# A nanobody against a helical patch on a Klebsiella protein

An exposed helix that mixes charged and greasy side chains poses a chemical problem: a binder must cover the hydrocarbon without stranding a charge away from water. The site on this cytosolic Klebsiella protein offered such a helix, with an adjoining loop and strand. Structures and binding effects alike were model predictions, and experiments might show otherwise.

Target sequence: MGPVGITRKWDSFRLSDGRKNIVKIEFNDQGSVSVITVTSTVFEFRRHNRAIDVALFLTPEITSQSSGFFIMKTILSGKTHHALRAYKHLIREAKQ

Starting nanobody: EVQLLESGGGLVQPGGSLRLSCAASGRTSNIKVMGWFRQAPGKGREFVATIYLSSGVTYYGDSVKGRFTISRDNSKNTAYLQMNSLRAEDTAVYYCAARNNRGGNARSEEYYDYWGQGTQVTVSS

Modelled complex:
């Protein structure tokens, strides 16, 4: 069984302004469950929190845990097909 | 422990407006999501609106989308529901709800940890 929409066990998206990463979103396919890690600096807290809140609302099956002080990190996890949906929502919201 | 107190309900004519307030008190620093539900006589509680407090992201039930607006003032630990273009079918007891955690189904009444006692809204000609 191959990954749906992602052909690797790991995938990542980075929003940058040329030299700096603003937000990094990493997808780790672990089989029946998958884990997404969203990382940004505290200066991007509005973009970070908006993307997480939208993804959680639209994929209510996913759980999240946030940590960090100057580097904000949110880990989302759940069944892989729900995580794939959440990943797409996260990318869309991070670009806006 | 968190207490929620709704206010602003009343009697209004069709087409009118009301603004509901929900003041949170107690251990409010952990509240992540606030929402509004309503219950008409003889019916279950219906999802009206929700707001994620950190981001300001909002969502609405289909029957109120475009007419109602949820907002918050984090400095006052208060959520608001602006209700415009009111109709007779909006008549209900409106309940404020709050949750300590962001994940899960915010449209579901079981999602919320704390509830107010409700405020009556009556839309009648």
């Amino acid at each position: 069984m191959g990954p749906v929409g992602i052909t690797r066990k790991w995938d990542s998206f980075r929003l940058s302004d040329g030299r700096k990463n603003i937000v990094k979103i990493e997808f780790n396919d672990q089989g029946s469950v998958s884990v997404i890690t969203v990382t940004s600096t505290v200066f991007e807290f509005r973009r970070h929190n908006r993307a997480i809140d939208v993804a959680l609302f639209l994929t209510p099956e996913i759980t999240s845990q946030s940590s960090g002080f100057f580097i904000m990190k949110t880990i989302l996890s759940g069944k892989t097909h729900h995580a794939l949906r959440a990943y797409k929502h996260l990318i869309r919201e991070a670009k806006q | 422990e968190v207490q929620l107190l709704e206010s602003g309900g009343g009697l209004v004519q069709p087409g009118g407006s009301l603004r509901l307030s929900c003041a949170a008190s107690g251990r409010t620093s952990n509240i992540k999501v606030m929402g509004w539900f309503r219950q008409a006589p003889g019916k279950g509680r219906e999802f009206v609106a929700t707001i994620y407090l950190s981001s300001g992201v909002t969502y609405y039930g289909d029957s109120v989308k475009g007419r109602f607006t949820i907002s918050r003032d984090n400095s006052k630990n208060t959520a608001y529901l602006q209700m415009n273009s009111l109709r007779a079918e909006d008549t209900a007891v409106y309940y404020c709800a709050a949750r300590n955690n962001r994940g899960g189904n915010a449209r579901s009444e079981e999602y919320y940890d704390y509830w107010g006692q409700g405020t009556q809204v009556t839309v009648s000609s």

Residues were numbered sequentially along each chain, not by an antibody scheme. All substitutions were in the binder, and each mutant was built on and compared with the best design so far, called the working design.

## CDR2 and CDR3 along the helix

The predicted affinity of p.Arg107Gly was far lower than that of the starting design. In CDR3, Arg107 had packed against target Phe57, and the mutant could not be placed reliably on the target. Glycine probably removed useful cover for that ring and loosened the loop.

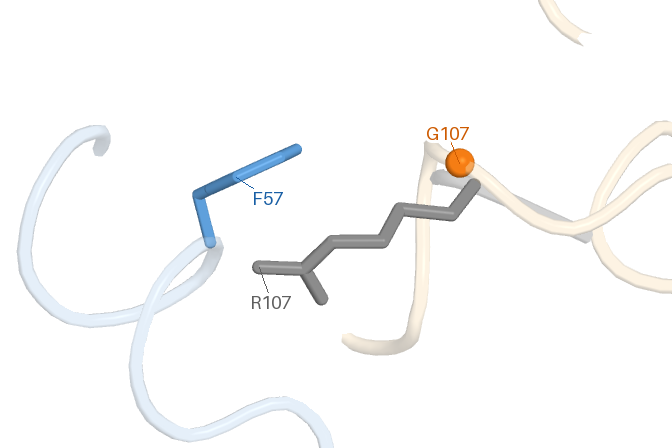
p.Arg107Gly beside target Phe57, with the old side chain in gray, the new in orange and target residues in blue. These views use one predicted model apiece and draw its polar contacts as dashes; the text counts only contacts that most of the models share.

With p.Thr50Leu/p.Tyr52His/p.Arg102Val, binding was expected to decrease. In CDR2, Leu50 reached target Phe57 more fully, and His52 still lay against target Asp53 and Phe57. In CDR3, Val102 packed on target Asp53 and Leu56 but lacked arginine's salt bridge to Asp53 and hydrogen bond to the target Asn49 backbone. The pose shifted, and binder Ser54 and Ser55 lost their hydrogen bonds. Binder Lys32 now paired with target Asp53, apparently without making up the loss.

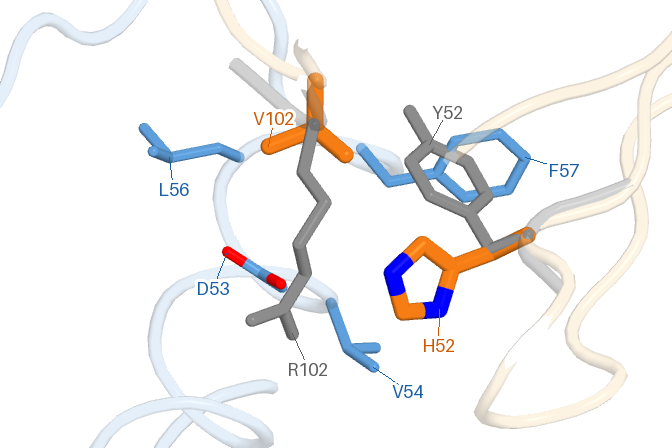
p.Arg102Val and p.Tyr52His near target Asp53, Val54, Leu56 and Phe57, with the old binder laid onto the new pose.

The modelled grip of p.Tyr59Arg/p.Arg107His loosened. Both positions, in CDR2 and CDR3 respectively, still touched target Phe57, while binder Ser55 stopped packing on target Asp53. The new side chains may have fitted the ring less well, though their effects could not be separated.

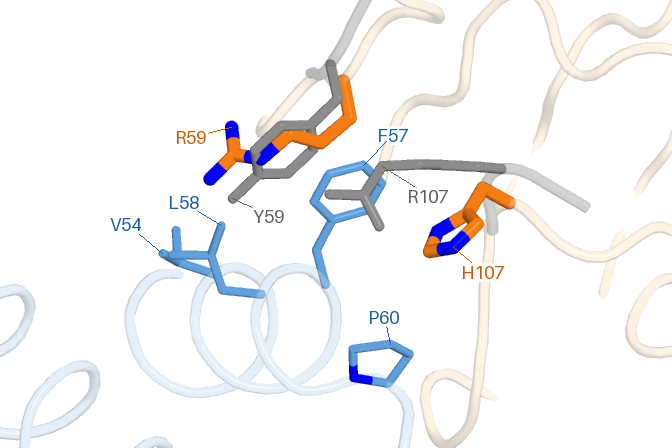
p.Tyr59Arg and p.Arg107His with target Val54, Phe57, Leu58 and Pro60.

In the prediction, p.Ser55Asn produced much looser binding. Ser55 in CDR2 had nestled against target Asn49, Arg50 and Asp53, hydrogen bonding to the aspartate. No dependable complex emerged, suggesting that the larger amide did not fit where a small hydroxyl had.

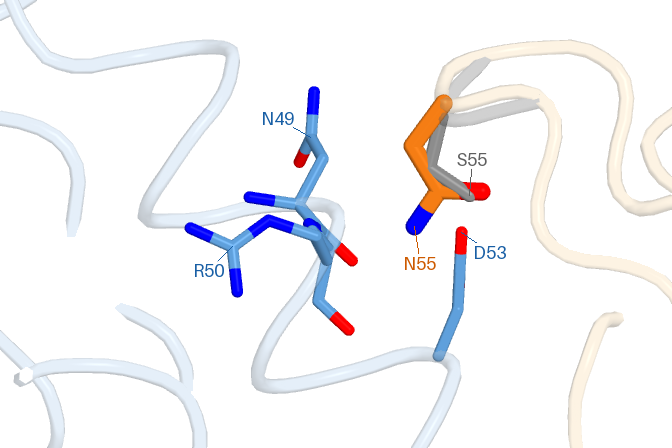
p.Ser55Asn laid onto the earlier pose, beside target Asn49, Arg50 and Asp53.

## CDR3 between helix and strand

Following p.Gly103Phe, the target was predicted to be bound far better. Gly103 had only grazed target Leu56 and Ile62, whereas phenylalanine packed on Leu56 and on Thr63 in the target strand. The ring probably buried surface that glycine had left open. This mutant became the working design.

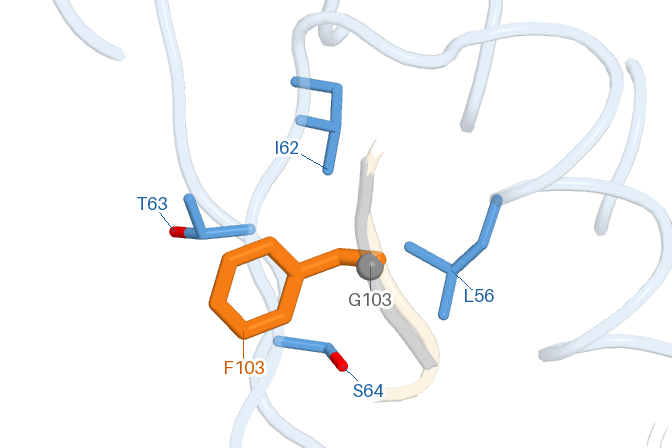
p.Gly103Phe among target Leu56, Ile62, Thr63 and Ser64.

Once p.Arg102Tyr was in the sequence, computed affinity was much lower and the binding mode uncertain. Arg102 had packed on target Ile52, paired with Asp53 and hydrogen bonded to Ser66. A neutral ring could not supply the salt bridge, a likely part of the cost.

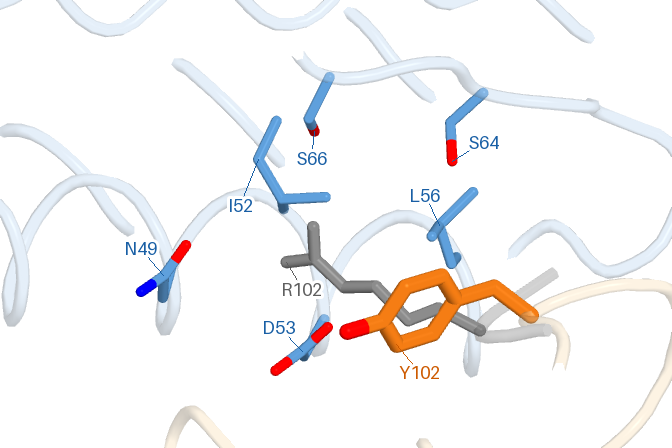
p.Arg102Tyr laid onto the earlier pose, with target Asn49, Ile52, Asp53, Leu56, Ser64 and Ser66.

## The helix face and neighbouring loop

The affinity of p.Tyr52Phe appeared far lower in the model, which settled on no convincing arrangement. Binder Tyr52 had packed against target Asp53 and Phe57. Only a hydroxyl was removed, and it had shown no hydrogen bond to the target, so the contacts did not explain the loss.

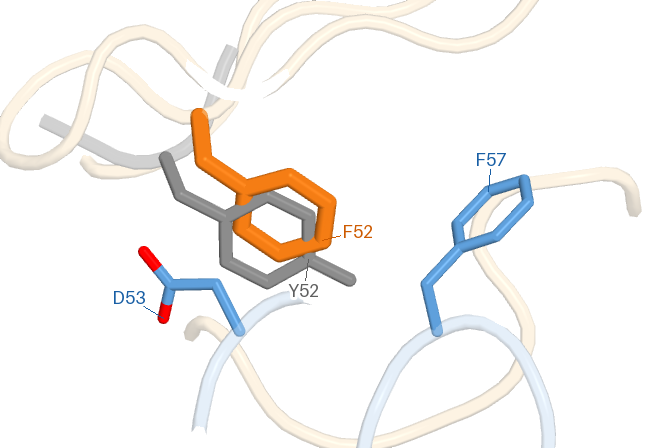
p.Tyr52Phe next to target Asp53 and Phe57.

For p.Val57Tyr/p.Gly104Ile/p.Arg107Asn, binding was expected to fall sharply, with no trustworthy docking. Binder Val57 in CDR2 had rested on target Arg50, Asp53 and Val54. In CDR3, Gly104 had skimmed target Leu56, Pro60 and Ile62, and Arg107 had covered target Phe57. Crowding or lost cover was plausible, but no single substitution could be blamed.

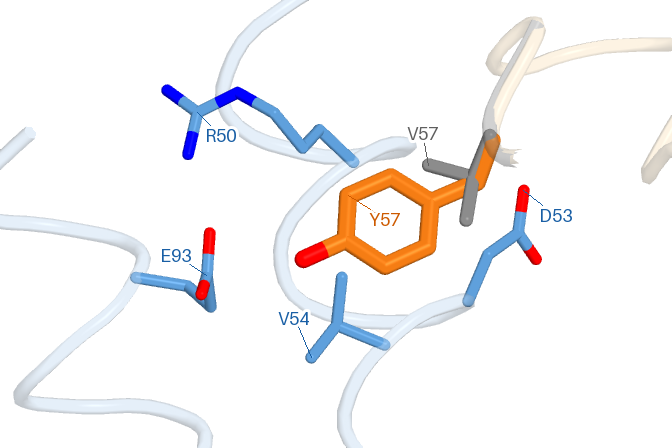
p.Val57Tyr laid onto the earlier pose, near target Arg50, Asp53, Val54 and Glu93.

The predicted grip of p.Gly104Glu/p.Arg107Lys loosened greatly, leaving its placement unresolved. Glutamate would have brought a charge to the hydrophobic spot that Gly104 had skimmed. Lysine kept the charge at 107 but lacked the flat guanidinium that can suit a ring like target Phe57.

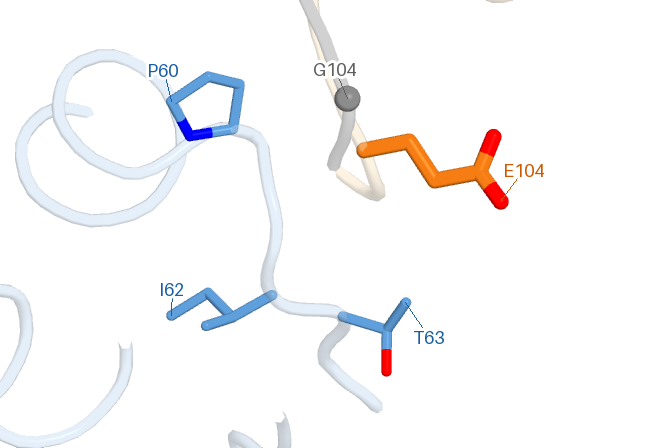
p.Gly104Glu beside target Pro60, Ile62 and Thr63.

On its own, p.Gly104Ala produced far looser modelled binding and no credible complex. That a methyl group sufficed suggested either little room beside target Leu56, Pro60 and Ile62, or a backbone turn that needed glycine.

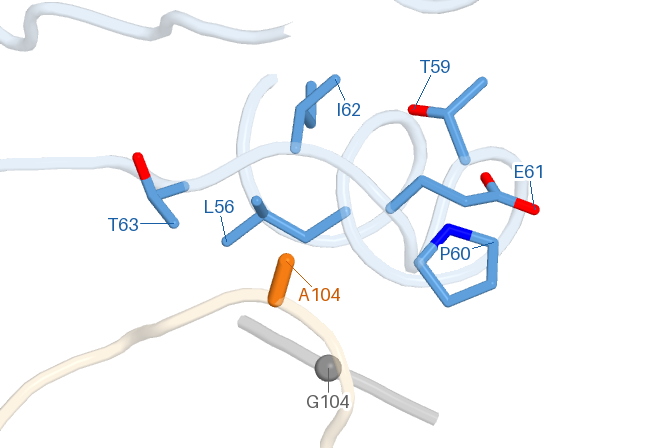
p.Gly104Ala with target Leu56, Thr59, Pro60, Glu61, Ile62 and Thr63.

After p.Ser55Phe/p.Arg102Lys, the target was predicted to be bound far worse, in no well-defined orientation. Both original binder residues had made polar contacts with target Asp53. Phenylalanine offered bulk without a hydroxyl, while lysine, though positive, might not have linked target Asp53 and Ser66 as arginine had.

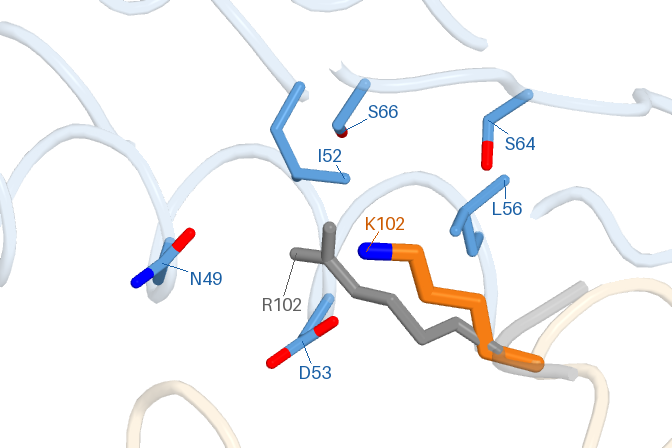
p.Arg102Lys laid onto the earlier pose, among target Asn49, Ile52, Asp53, Leu56, Ser64 and Ser66.

With p.Tyr59Leu/p.Gly104His in place, expected affinity was much lower and the pose unreliable. Leucine removed an aromatic partner of target Phe57, but histidine sat where even alanine had been costly and could have accounted for the result.

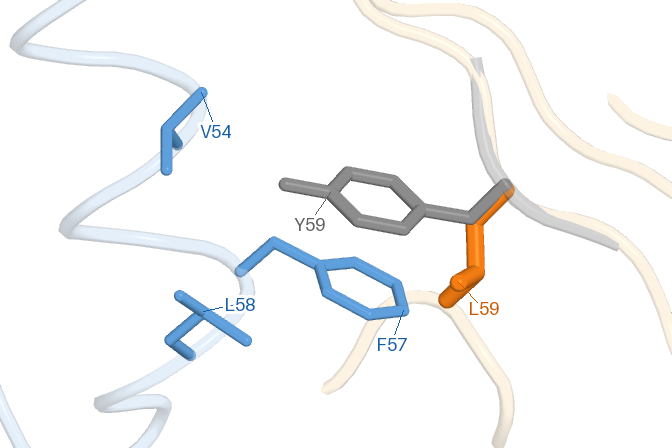
p.Tyr59Leu laid onto the earlier pose, near target Val54, Phe57 and Leu58.

## The rim of the interface

The computed affinity of p.Ser54Ala/p.Asn100Ile was higher. In CDR2, position 54 traded a hydrogen bond to target Asn49 for packing against it. Position 100 in CDR3 had no lasting target contact before or after. Binder Ser55 gained packing on target Arg50, and binder Arg102 gained a hydrogen bond to target Asn49 and packing on Leu56. The loops may have seated better, though neither substitution could be credited alone. Both were carried forward.

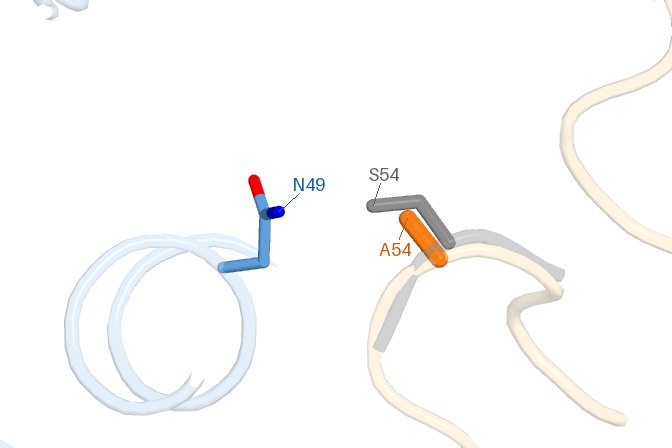
p.Ser54Ala beside target Asn49.

With p.Asn30Arg/p.Tyr59Phe/p.Glu109Pro, binding was expected to stay about level, and the working design was retained. Binder Phe59 kept the contact with target Phe57 and added target Val54. Binder Ser55 gained a backbone hydrogen bond to target Asp53, which binder Val57 no longer packed against, so gains and losses may have cancelled. Positions 30 in CDR1 and 109 in CDR3 made no steady target contact.

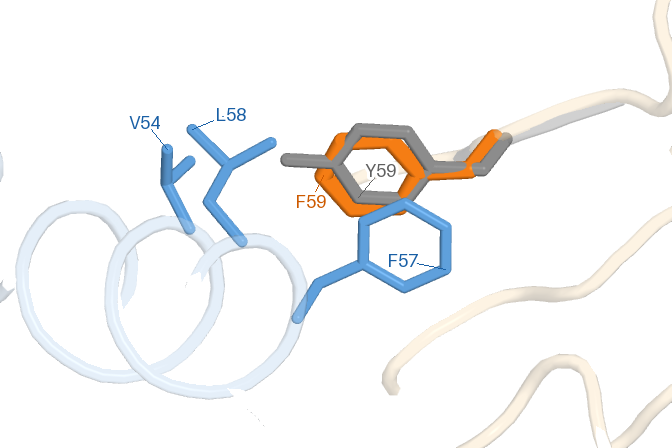
p.Tyr59Phe with target Val54, Phe57 and Leu58.

The modelled grip of p.Tyr59Phe/p.Glu109Pro neither tightened nor loosened appreciably, and it was not adopted. Contacts changed as in the previous mutant, except that binder Arg102 also left target Leu56. The substitution at position 30 had evidently mattered little.

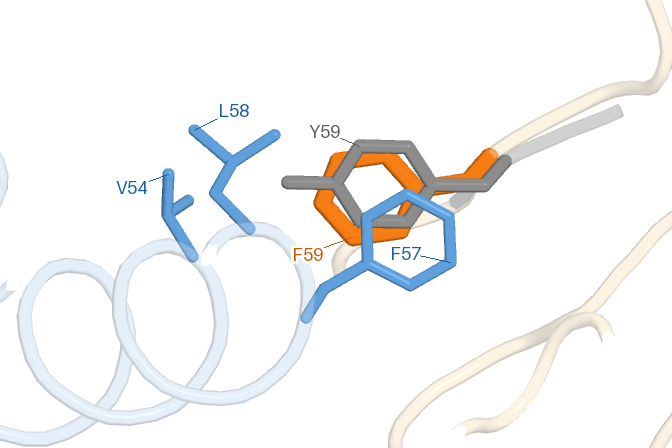
p.Tyr59Phe near target Val54, Phe57 and Leu58.

The combination p.Tyr59Phe/p.Glu109Pro/p.Tyr111Thr produced tighter predicted binding and became the working design. The same rearrangement appeared around target Val54 and Asp53, while binder Arg102 lost its hydrogen bond to the target Asn49 backbone. Comparison with the previous mutant pointed to p.Tyr111Thr, at least in this background. Neither residue at 111 touched the target steadily, so any benefit was presumably indirect, perhaps through the shape of CDR3.

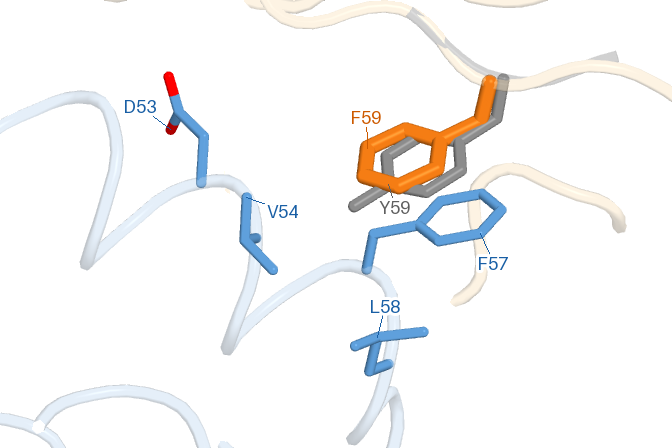
p.Tyr59Phe among target Asp53, Val54, Phe57 and Leu58.

## The centre of the helix

Following p.Thr50Leu/p.Tyr52Trp/p.Gly104Asp, predicted binding was far worse, and no firm placement was found. Binder Thr50 and Tyr52 had both packed on target Phe57, and larger replacements may have crowded it. Aspartate also displaced the sensitive Gly104, obscuring the individual effects.

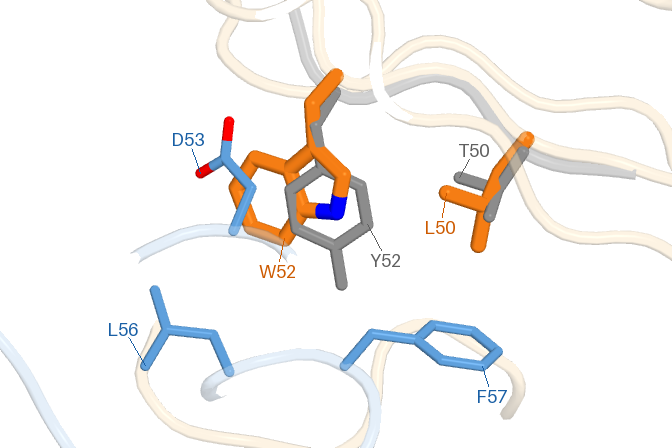
p.Tyr52Trp and p.Thr50Leu laid onto the earlier pose, with target Asp53, Leu56 and Phe57.

Once p.Tyr52Leu/p.Phe59Ala/p.Gly104Thr was introduced, computed affinity was much lower and the complex ill defined. The binder gave up the rings that had covered target Asp53, Val54 and Phe57, and gained a branched residue at 104. Any of these could have contributed.

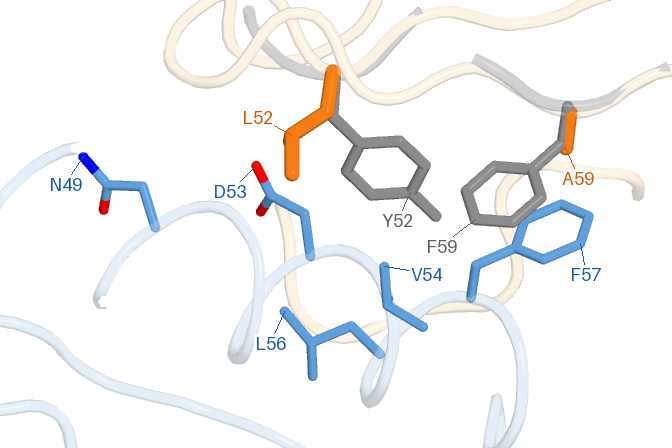
p.Tyr52Leu and p.Phe59Ala laid onto the earlier pose, near target Asn49, Asp53, Val54, Leu56 and Phe57.

The affinity of p.Arg102Pro was predicted to be far lower, without a believable binding mode. Arg102 had hydrogen bonded to target Asn49 and Ser66, packed on Ile52 and Leu56, and formed a salt bridge with Asp53. Proline had neither the reach nor the charge, and may also have distorted CDR3.

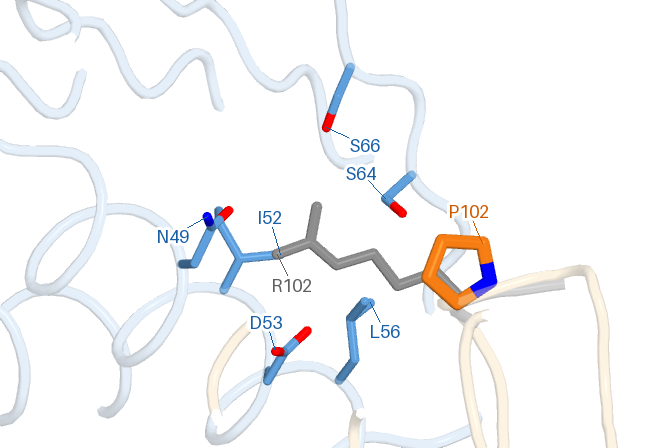
p.Arg102Pro laid onto the earlier pose, beside target Asn49, Ile52, Asp53, Leu56, Ser64 and Ser66.

## The assembled interface

The best design carried p.Ser54Ala/p.Tyr59Phe/p.Asn100Ile/p.Gly103Phe/p.Glu109Pro/p.Tyr111Thr. It was predicted to bind far better than the start, through a confidently modelled interface.

Final sequence: EVQLLESGGGLVQPGGSLRLSCAASGRTSNIKVMGWFRQAPGKGREFVATIYLASGVTFYGDSVKGRFTISRDNSKNTAYLQMNSLRAEDTAVYYCAARINRFGNARSPETYDYWGQGTQVTVSS

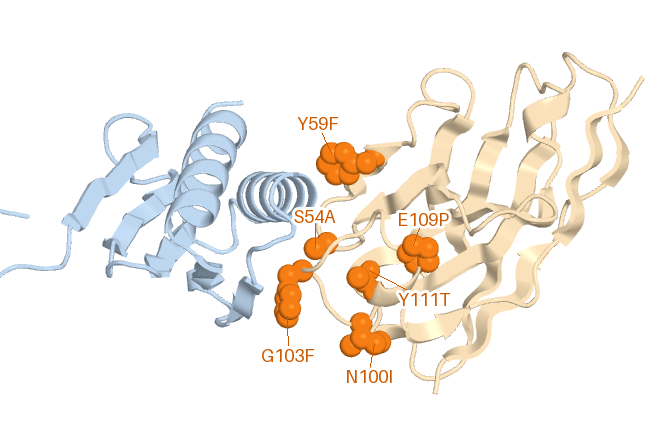
The whole final complex, with the target in pale blue, the binder in pale orange and side chains that differ from the start as orange spheres.

The predictions favored a binder that surrounded target Phe57, here with framework Phe47, Thr50, Tyr52, Phe59, Ala106 and Arg107. Tyrosine at 52 and arginine at 107 were preferred, while either tyrosine or phenylalanine served at 59. Target Asp53 was best met by a small hydroxyl at binder position 55 and a long, positive arginine at 102. Phenylalanine at 103, covering target Leu56, Thr63 and Ser64, gave the largest predicted gain. The hydrogen bond from binder position 54 was dispensable alongside Ile100, and residues outside the contact surface, such as Thr111, could also help.

The predictions argued against enlarging Ser55, replacing Arg102, stripping the side chain from 107, removing even the hydroxyl of Tyr52, or giving Gly104 any of the side chains tried.